# A nanobody on the helical face of Mediator subunit 31

The nanobody covered a largely helical surface of Mediator of RNA polymerase II transcription subunit 31, where aromatic and aliphatic side chains lay among glutamates and arginines.

Target sequence: MDRKEKRSGFETEEQQRTRFQVELEFVQCLANPNYLNFLAQRGIFKDQNFVNYLKYLQYWKEAKYAKFLKYPQCLHMLELLQYEHFRKELVNSQCAKFIDDQQLLHWQHYQRKRSALLQEQAEKTQAAKDGRQQSSQPGT

Starting nanobody: QLQLVESGGGLVQAGGSMRLSCAASRNIDLFSMGWHRQAPGKQRELVAKILPVGPTYADSVKGRFTISRDNTKNTVYLQMNSLKVEDTAVYYCAAIDILDFRTYWGQGTQVTVSS

Here is the predicted structure of the unmutated complex.
């Protein structure tokens, strides 16, 4: 309907601020798989204008824009949304549940792996300390 | 294209509560919805807005007002608690199309808070 790219060349500072804020908030909504399932069931992904808008939003991947994201995992979802097969699968509510479960399991796994790595580092530091004491013994 | 009709306004005592509704003429799935108000002799000001994820409130209403939306009913609500005389205003529903940023306004509903 309105031409967004042409309008950006003639936008006031207030209109530019509004566009930036709306897009910032919306791109982050894409991190919510239940919201994606809702949009899919409403047929929103069948609208080519909306699909083109998702392609346009990929500029949030650039570092100067990505730094404003509170939910950077939205960028991963945005990448998946570029694939028609993924958009079609989102109609199935089990797909949203699967994504939710994988995100939860990823956080649990990441926290467990990080804790194990920190513990392993602490043990290596103590072992190196004990080894230095042994190697500084006189006589051998 | 999009018509918004507010309801639920009226007279209420200070300290009381009131719930406003805004019915949209079509789906609001891709709209940023909000409430503004205009007191006599003052400029219209944002009260609350909501995208599908997370609301934002003006400082003057934080903790007292709650915005919510039901996309399946194409309706937005404003729950107003602990009302003050300074909350007296005409309250307008607003919608911003996420894709083209067009703004649509309702006709407004009067809220009067008496001491």
């Amino acid at each position: 309907m309105d031409r967004k790219e042409k309008r950006s060349g003639f936008e006031t500072e207030e209109q530019q601020r509004t566009r930036f804020q709306v897009e910032l908030e919306f791109v982050q909504c894409l991190a919510n798989p239940n919201y994606l399932n809702f949009l899919a069931q409403r047929g929103i992904f069948k609208d080519q204008n909306f699909v083109n808008y998702l392609k346009y939003l990929q500029y949030w991947k650039e570092a100067k824009y990505a730094k404003f994201l509170k939910y950077p995992q939205c960028l991963h979802m945005l990448e998946l949304l570029q694939y028609e097969h993924f958009r079609k699968e989102l109609v199935n509510s089990q797909c949203a549940k699967f994504i939710d479960d994988q995100q939860l399991l990823h956080w649990q796994h990441y926290q467990r792996k990080r804790s194990a790595l920190l513990q392993e580092q602490a043990e290596k530091t103590q072992a190196a300390k004990d080894g230095r004491q042994q190697s500084s013994q006189p006589g051998t | 294209q999009l018509q918004l009709v507010e309801s639920g306004g009226g007279l209420v005592q200070a300290g009381g509560s009131m719930r406003l509704s805004c019915a949209a003429s079509r789906n609001i799935d891709l709209f940023s919805m909000g409430w503004h108000r205009q007191a006599p002799g003052k400029q219209r000001e944002l009260v609350a807005k909501i995208l599908p994820v997370g609301p934002t409130y003006a400082d003057s209403v934080k903790g007292r007002f709650t915005i919510s939306r039901d996309n399946t009913k194409n309706t937005v609500y404003l729950q107003m608690n602990s009302l003050k005389v300074e909350d007296t205003a005409v309250y307008y529903c607003a919608a911003i199309d996420i894709l083209d940023f067009r703004t649509y306004w309702g006709q407004g509903t009067q809220v009067t808070v008496s001491s």

Every structure described here, and every gain, loss or lack of change in binding, was computed rather than measured. Numbering is sequential along each chain, not an antibody scheme. All substitutions were in the nanobody, and each variant was built on and compared with the running best.

## The CDR loops around target Glu25 and Tyr53

The first variant combined asparagine 27 to histidine with leucine 51 to lysine, and predicted binding was greatly reduced. Asn27 in CDR1 had grazed target Arg42, while Leu51 in CDR2 had rested against target Glu25. The variant could not be placed reliably on the target, and neither substitution could be blamed alone.

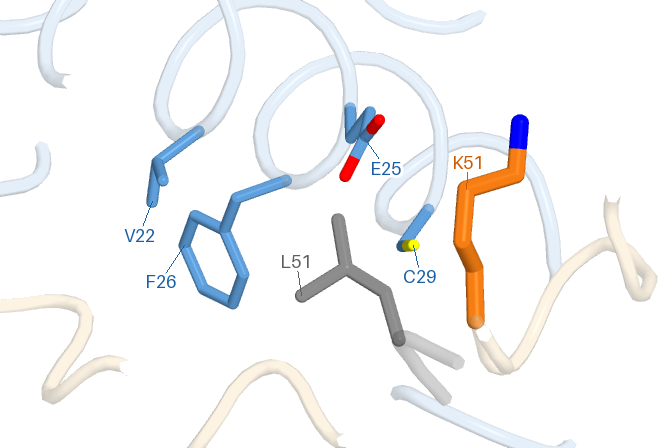
Leucine 51 to lysine, with the old side chain gray, the new one orange, and target Val22, Glu25, Phe26 and Cys29 blue. Only one of the repeated predictions is pictured each time, with dashes for its possible hydrogen bonds; some don't hold up in repeat predictions, and the text doesn't count them.

On its own, leucine 51 to asparagine reduced predicted binding. No dependable bound structure emerged, suggesting that the starting loop relied on leucine's packing against target Glu25.

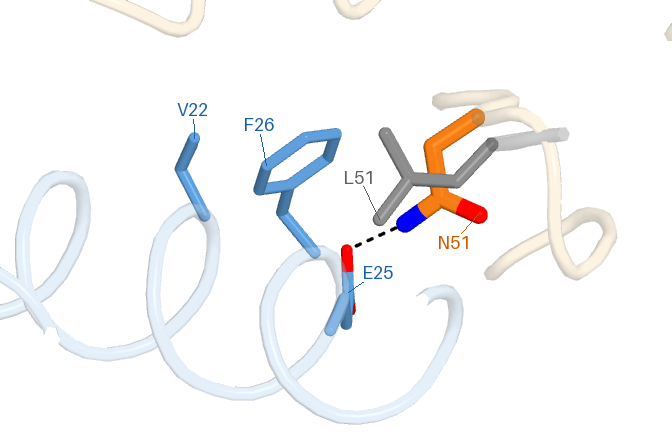
Leucine 51 to asparagine, with target Val22, Glu25 and Phe26.

Changing leucine 99 to serine in CDR3 reduced predicted binding sharply. Leucine had lain against target Tyr53, a ring that small, polar serine probably could not cover, though the modelled complex was too uncertain to confirm this.

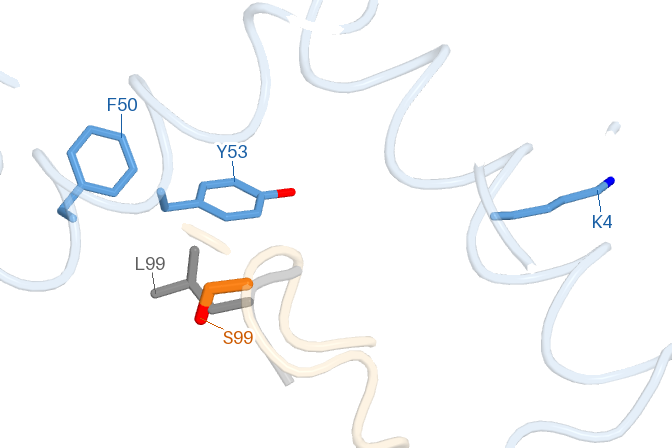
Leucine 99 to serine, near target Phe50 and Tyr53.

## CDR2 and CDR3 along the target's helices

With proline 52 to glycine, predicted binding was greatly improved, and this variant became the running best. Proline had pressed on target Tyr35, whereas glycine only brushed that ring and target Cys29. Elsewhere, nanobody Ser32 gained a hydrogen bond to target Glu25, Leu51 met target Phe26, and Ile96 met target Val22, although Lys49 lost its salt bridge to target Glu25. Removing the rigid proline ring may have let the loops settle more comfortably.

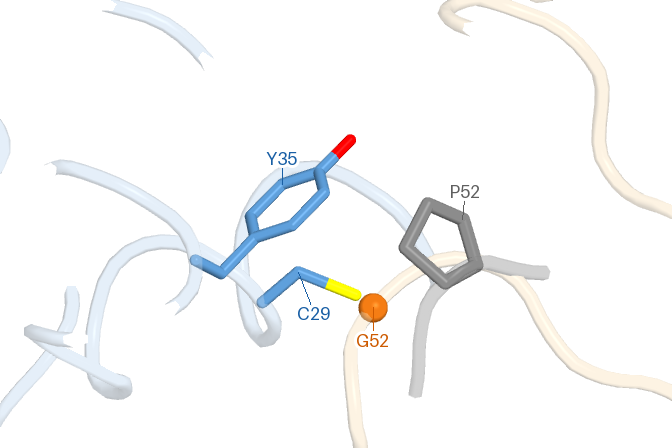
Proline 52 to glycine, beside target Cys29 and Tyr35.

Valine 53 to methionine, together with phenylalanine 101 to glutamine, improved predicted binding, and both were carried forward. Valine had contacted target Asn32, and the longer, flexible methionine also reached target Gln28, Cys29 and Tyr71. Glutamine kept phenylalanine's contacts with target Arg19 and Val22 but exchanged target Glu23 for Thr18. Nanobody Asp29 added packing against target Arg42, while Ile96 left target Val22. Methionine's reach was a plausible contributor, but the two effects were not separated.

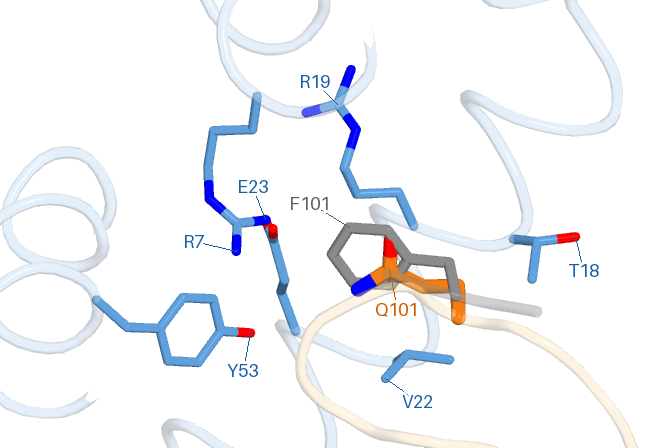
Phenylalanine 101 to glutamine, with target Thr18, Arg19, Val22 and Glu23.

## Around target Arg42 and Phe26

Predicted binding was reduced by aspartate 29 to serine. Aspartate had lain against target Phe38 and Arg42, forming a salt bridge with the arginine. Serine kept the Phe38 contact and gained a backbone hydrogen bond to target Tyr35, which apparently did not make up for losing the arginine.

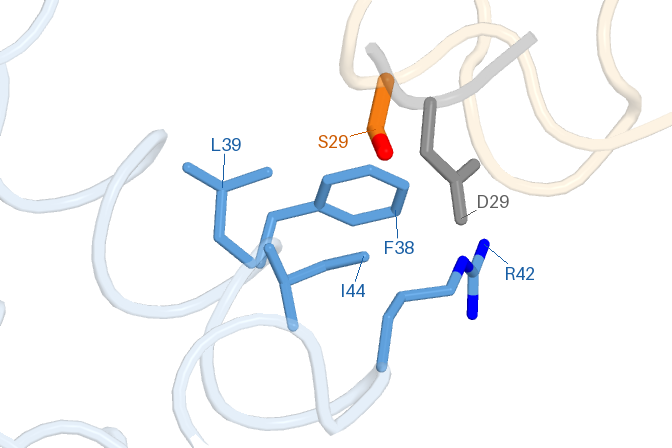
Aspartate 29 to serine, with target Phe38, Leu39, Arg42 and Ile44.

Isoleucine 98 to tyrosine reduced predicted binding. Both residues contacted target Phe26 and made a backbone hydrogen bond to target Tyr53. Around them, nanobody Leu30 and Ile96 gained packing, but Ser32 lost its bond to target Glu25, and Leu51 lost target Phe26 and Cys29. The larger ring may have shifted neighboring loops unfavorably.

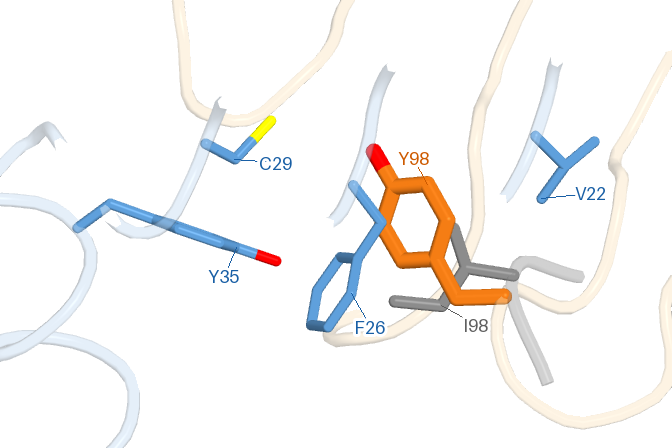
Isoleucine 98 to tyrosine, among target Val22, Phe26, Cys29 and Tyr35.

Leucine 51 to asparagine was then tried again, and it improved predicted binding, giving a new running best. Leucine had touched target Glu25, Phe26 and Cys29, of which asparagine kept only Cys29. Nanobody Ser32 lost its bond to target Glu25, while Leu99 gained contact with target Phe50. These contacts did not clearly explain the gain. Because the same substitution had hurt the starting design, its value probably depended on the intervening changes, perhaps the adjacent Gly52 and Met53.

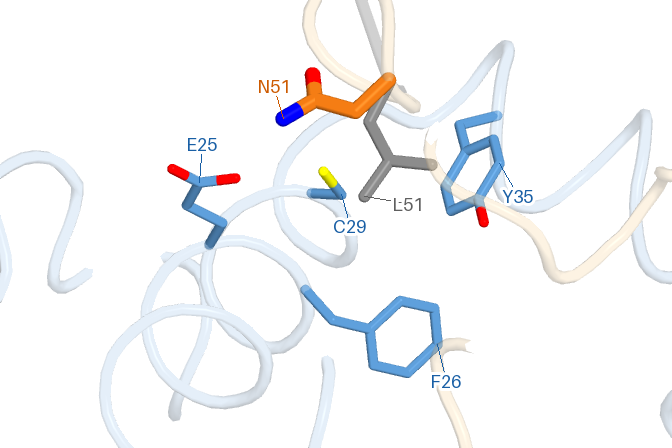
Leucine 51 to asparagine, with target Glu25, Phe26, Cys29 and Tyr35.

## The target's aromatic side chains and their neighbors

Pairing methionine 53 to glycine with leucine 99 to tryptophan greatly reduced predicted binding. Methionine had covered target Gln28, Cys29 and Tyr71, and leucine had sat against target Phe50 and Tyr53. The variant had no trustworthy bound arrangement. Lost packing at glycine, crowding by tryptophan, or both could have been responsible.

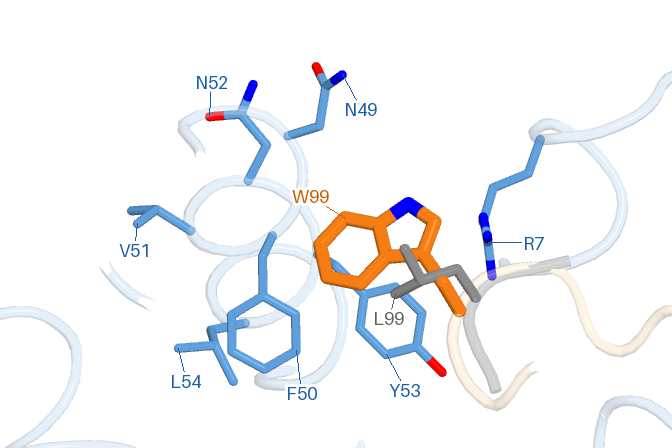
Leucine 99 to tryptophan, laid onto the earlier design's pose, near target Phe50 and Tyr53.

Aspartate 29 to glutamate reduced predicted binding. Glutamate preserved the packing against target Phe38 and Arg42 and the salt bridge, and added a backbone hydrogen bond to target Tyr35, but nanobody Leu99 lost target Phe50. Charge alone seemed insufficient, and the extra side-chain carbon may have altered how the nanobody sat.

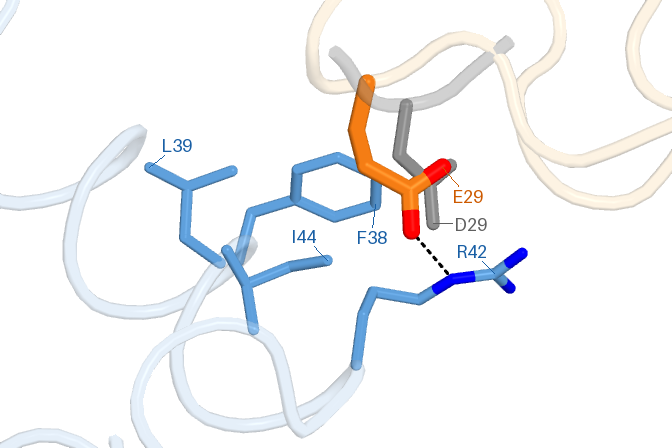
Aspartate 29 to glutamate, beside target Phe38 and Arg42.

When asparagine 27 to aspartate accompanied glycine 52 to phenylalanine, predicted binding was greatly reduced. Position 27 still only skimmed target Arg42. Phenylalanine lay against target Tyr35 and Phe38 but lacked the backbone hydrogen bond to target Asn32 that glycine made in the running best. That made position 52 the likelier cause, though this pair could not establish it.

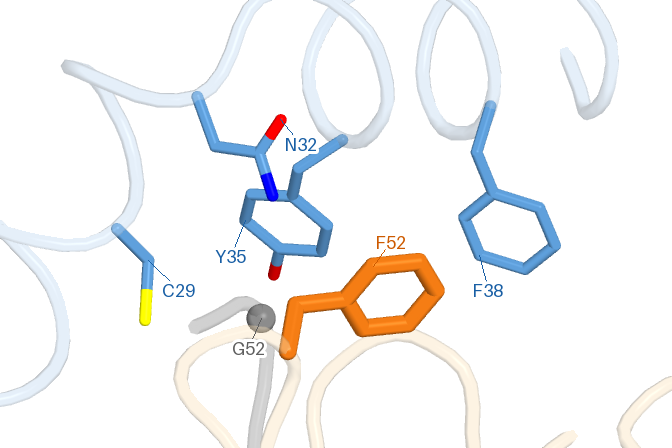
Glycine 52 to phenylalanine, with target Cys29, Asn32, Tyr35 and Phe38.

Changing aspartate 29 to glutamine reduced predicted binding. The neutral amide spread across target Phe38, Leu39, Arg42 and Ile44 but formed no salt bridge. Like serine and glutamate, it gained a backbone hydrogen bond to target Tyr35 without net benefit. Together, these variants suggested a preference for a side chain both short and negatively charged.

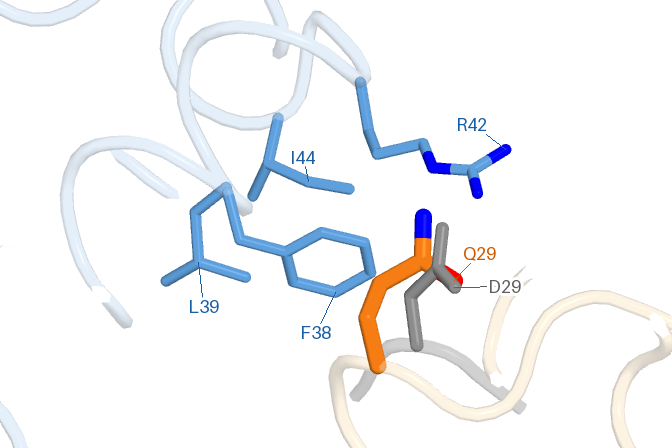
Aspartate 29 to glutamine, with target Phe38, Leu39, Arg42 and Ile44.

Glycine 52 to leucine brought a large reduction in predicted binding. Leucine contacted target Cys29 and Tyr35, but the backbone bond to target Asn32 disappeared. Proline, phenylalanine and leucine had all packed against that tyrosine in designs that fared far worse than their glycine counterparts. The loop probably needed glycine's small size or backbone freedom.

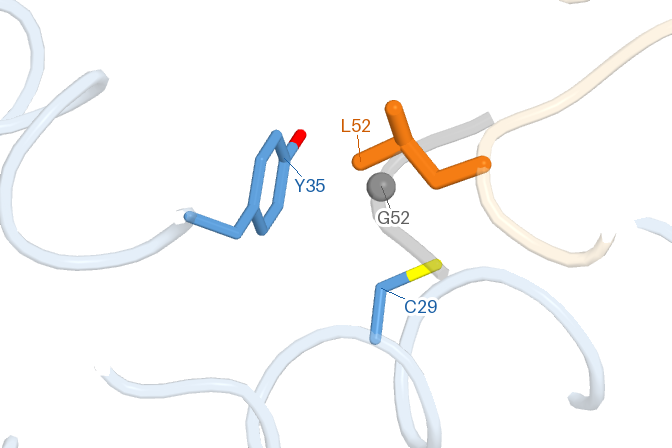
Glycine 52 to leucine, beside target Cys29 and Tyr35.

## CDR1 and CDR3 near target Arg42 and Phe50

Asparagine 27 to glutamate left predicted binding essentially unchanged and was not kept. A glancing contact with target Arg42 became a salt bridge, while nanobody Leu99 lost target Phe50. The effects may have cancelled, or an arginine already paired with nanobody Asp29 may have had little more to offer.

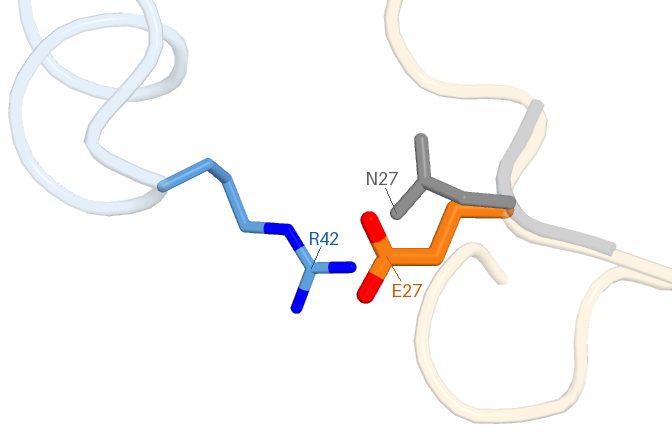
Asparagine 27 to glutamate, beside target Arg42.

After leucine 99 to isoleucine, predicted binding was about the same, and the running best retained leucine. Isoleucine gave up target Phe50 but stayed against target Tyr53, suggesting that a similarly sized hydrophobic group there was enough.

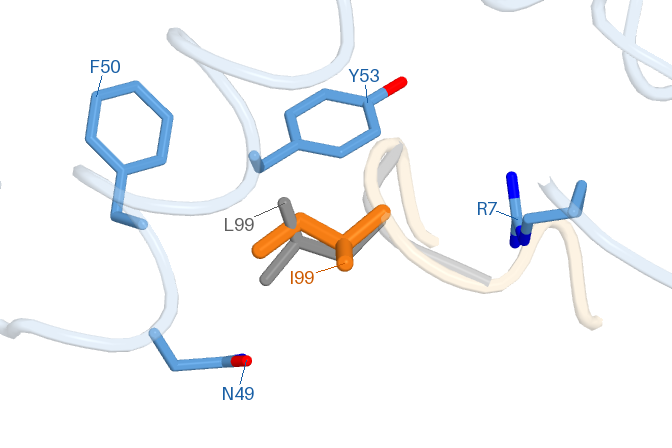
Leucine 99 to isoleucine, near target Phe50 and Tyr53.

Leucine 30 to serine greatly reduced predicted binding. Leucine had nestled against target Ile44 and Phe50, and without it no reliable complex was obtained. Serine was probably too small and polar for this hydrophobic patch.

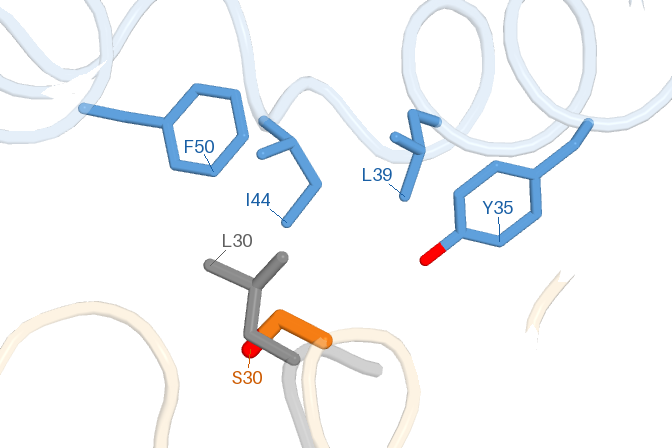
Leucine 30 to serine, with target Tyr35, Leu39, Ile44 and Phe50.

## The whole interface

The best design overall carried leucine 51 to asparagine, proline 52 to glycine, valine 53 to methionine and phenylalanine 101 to glutamine. Its predicted binding was greatly improved over the start, and its interface was modelled with confidence.

Final nanobody: QLQLVESGGGLVQAGGSMRLSCAASRNIDLFSMGWHRQAPGKQRELVAKINGMGPTYADSVKGRFTISRDNTKNTVYLQMNSLKVEDTAVYYCAAIDILDQRTYWGQGTQVTVSS

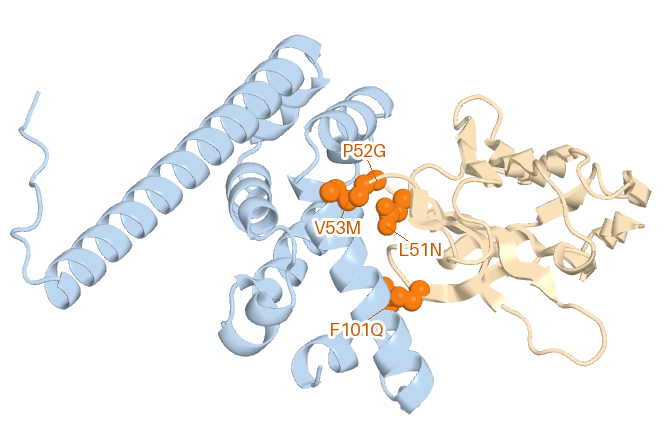
The final complex, with the target pale blue, the nanobody pale orange and side chains that differ from the start as orange spheres.

The predictions favored medium-sized aliphatic side chains on the target's aromatic patch: Leu30 against target Ile44 and Phe50, Ile98 against target Phe26, and leucine or isoleucine at 99 against target Tyr53. They preferred the short, acidic Asp29 opposite target Arg42, and the final design also paired Lys49 with target Glu25.

In CDR2 they favored Gly52, with its backbone bonded to target Asn32. Met53 and CDR3's Gln101 were favored as a pair, and Asn51 only in the design that already held these three. They argued against serine at 30 or 99, bulk at 52 and tyrosine at 98, and against assuming that an added contact means stronger predicted binding.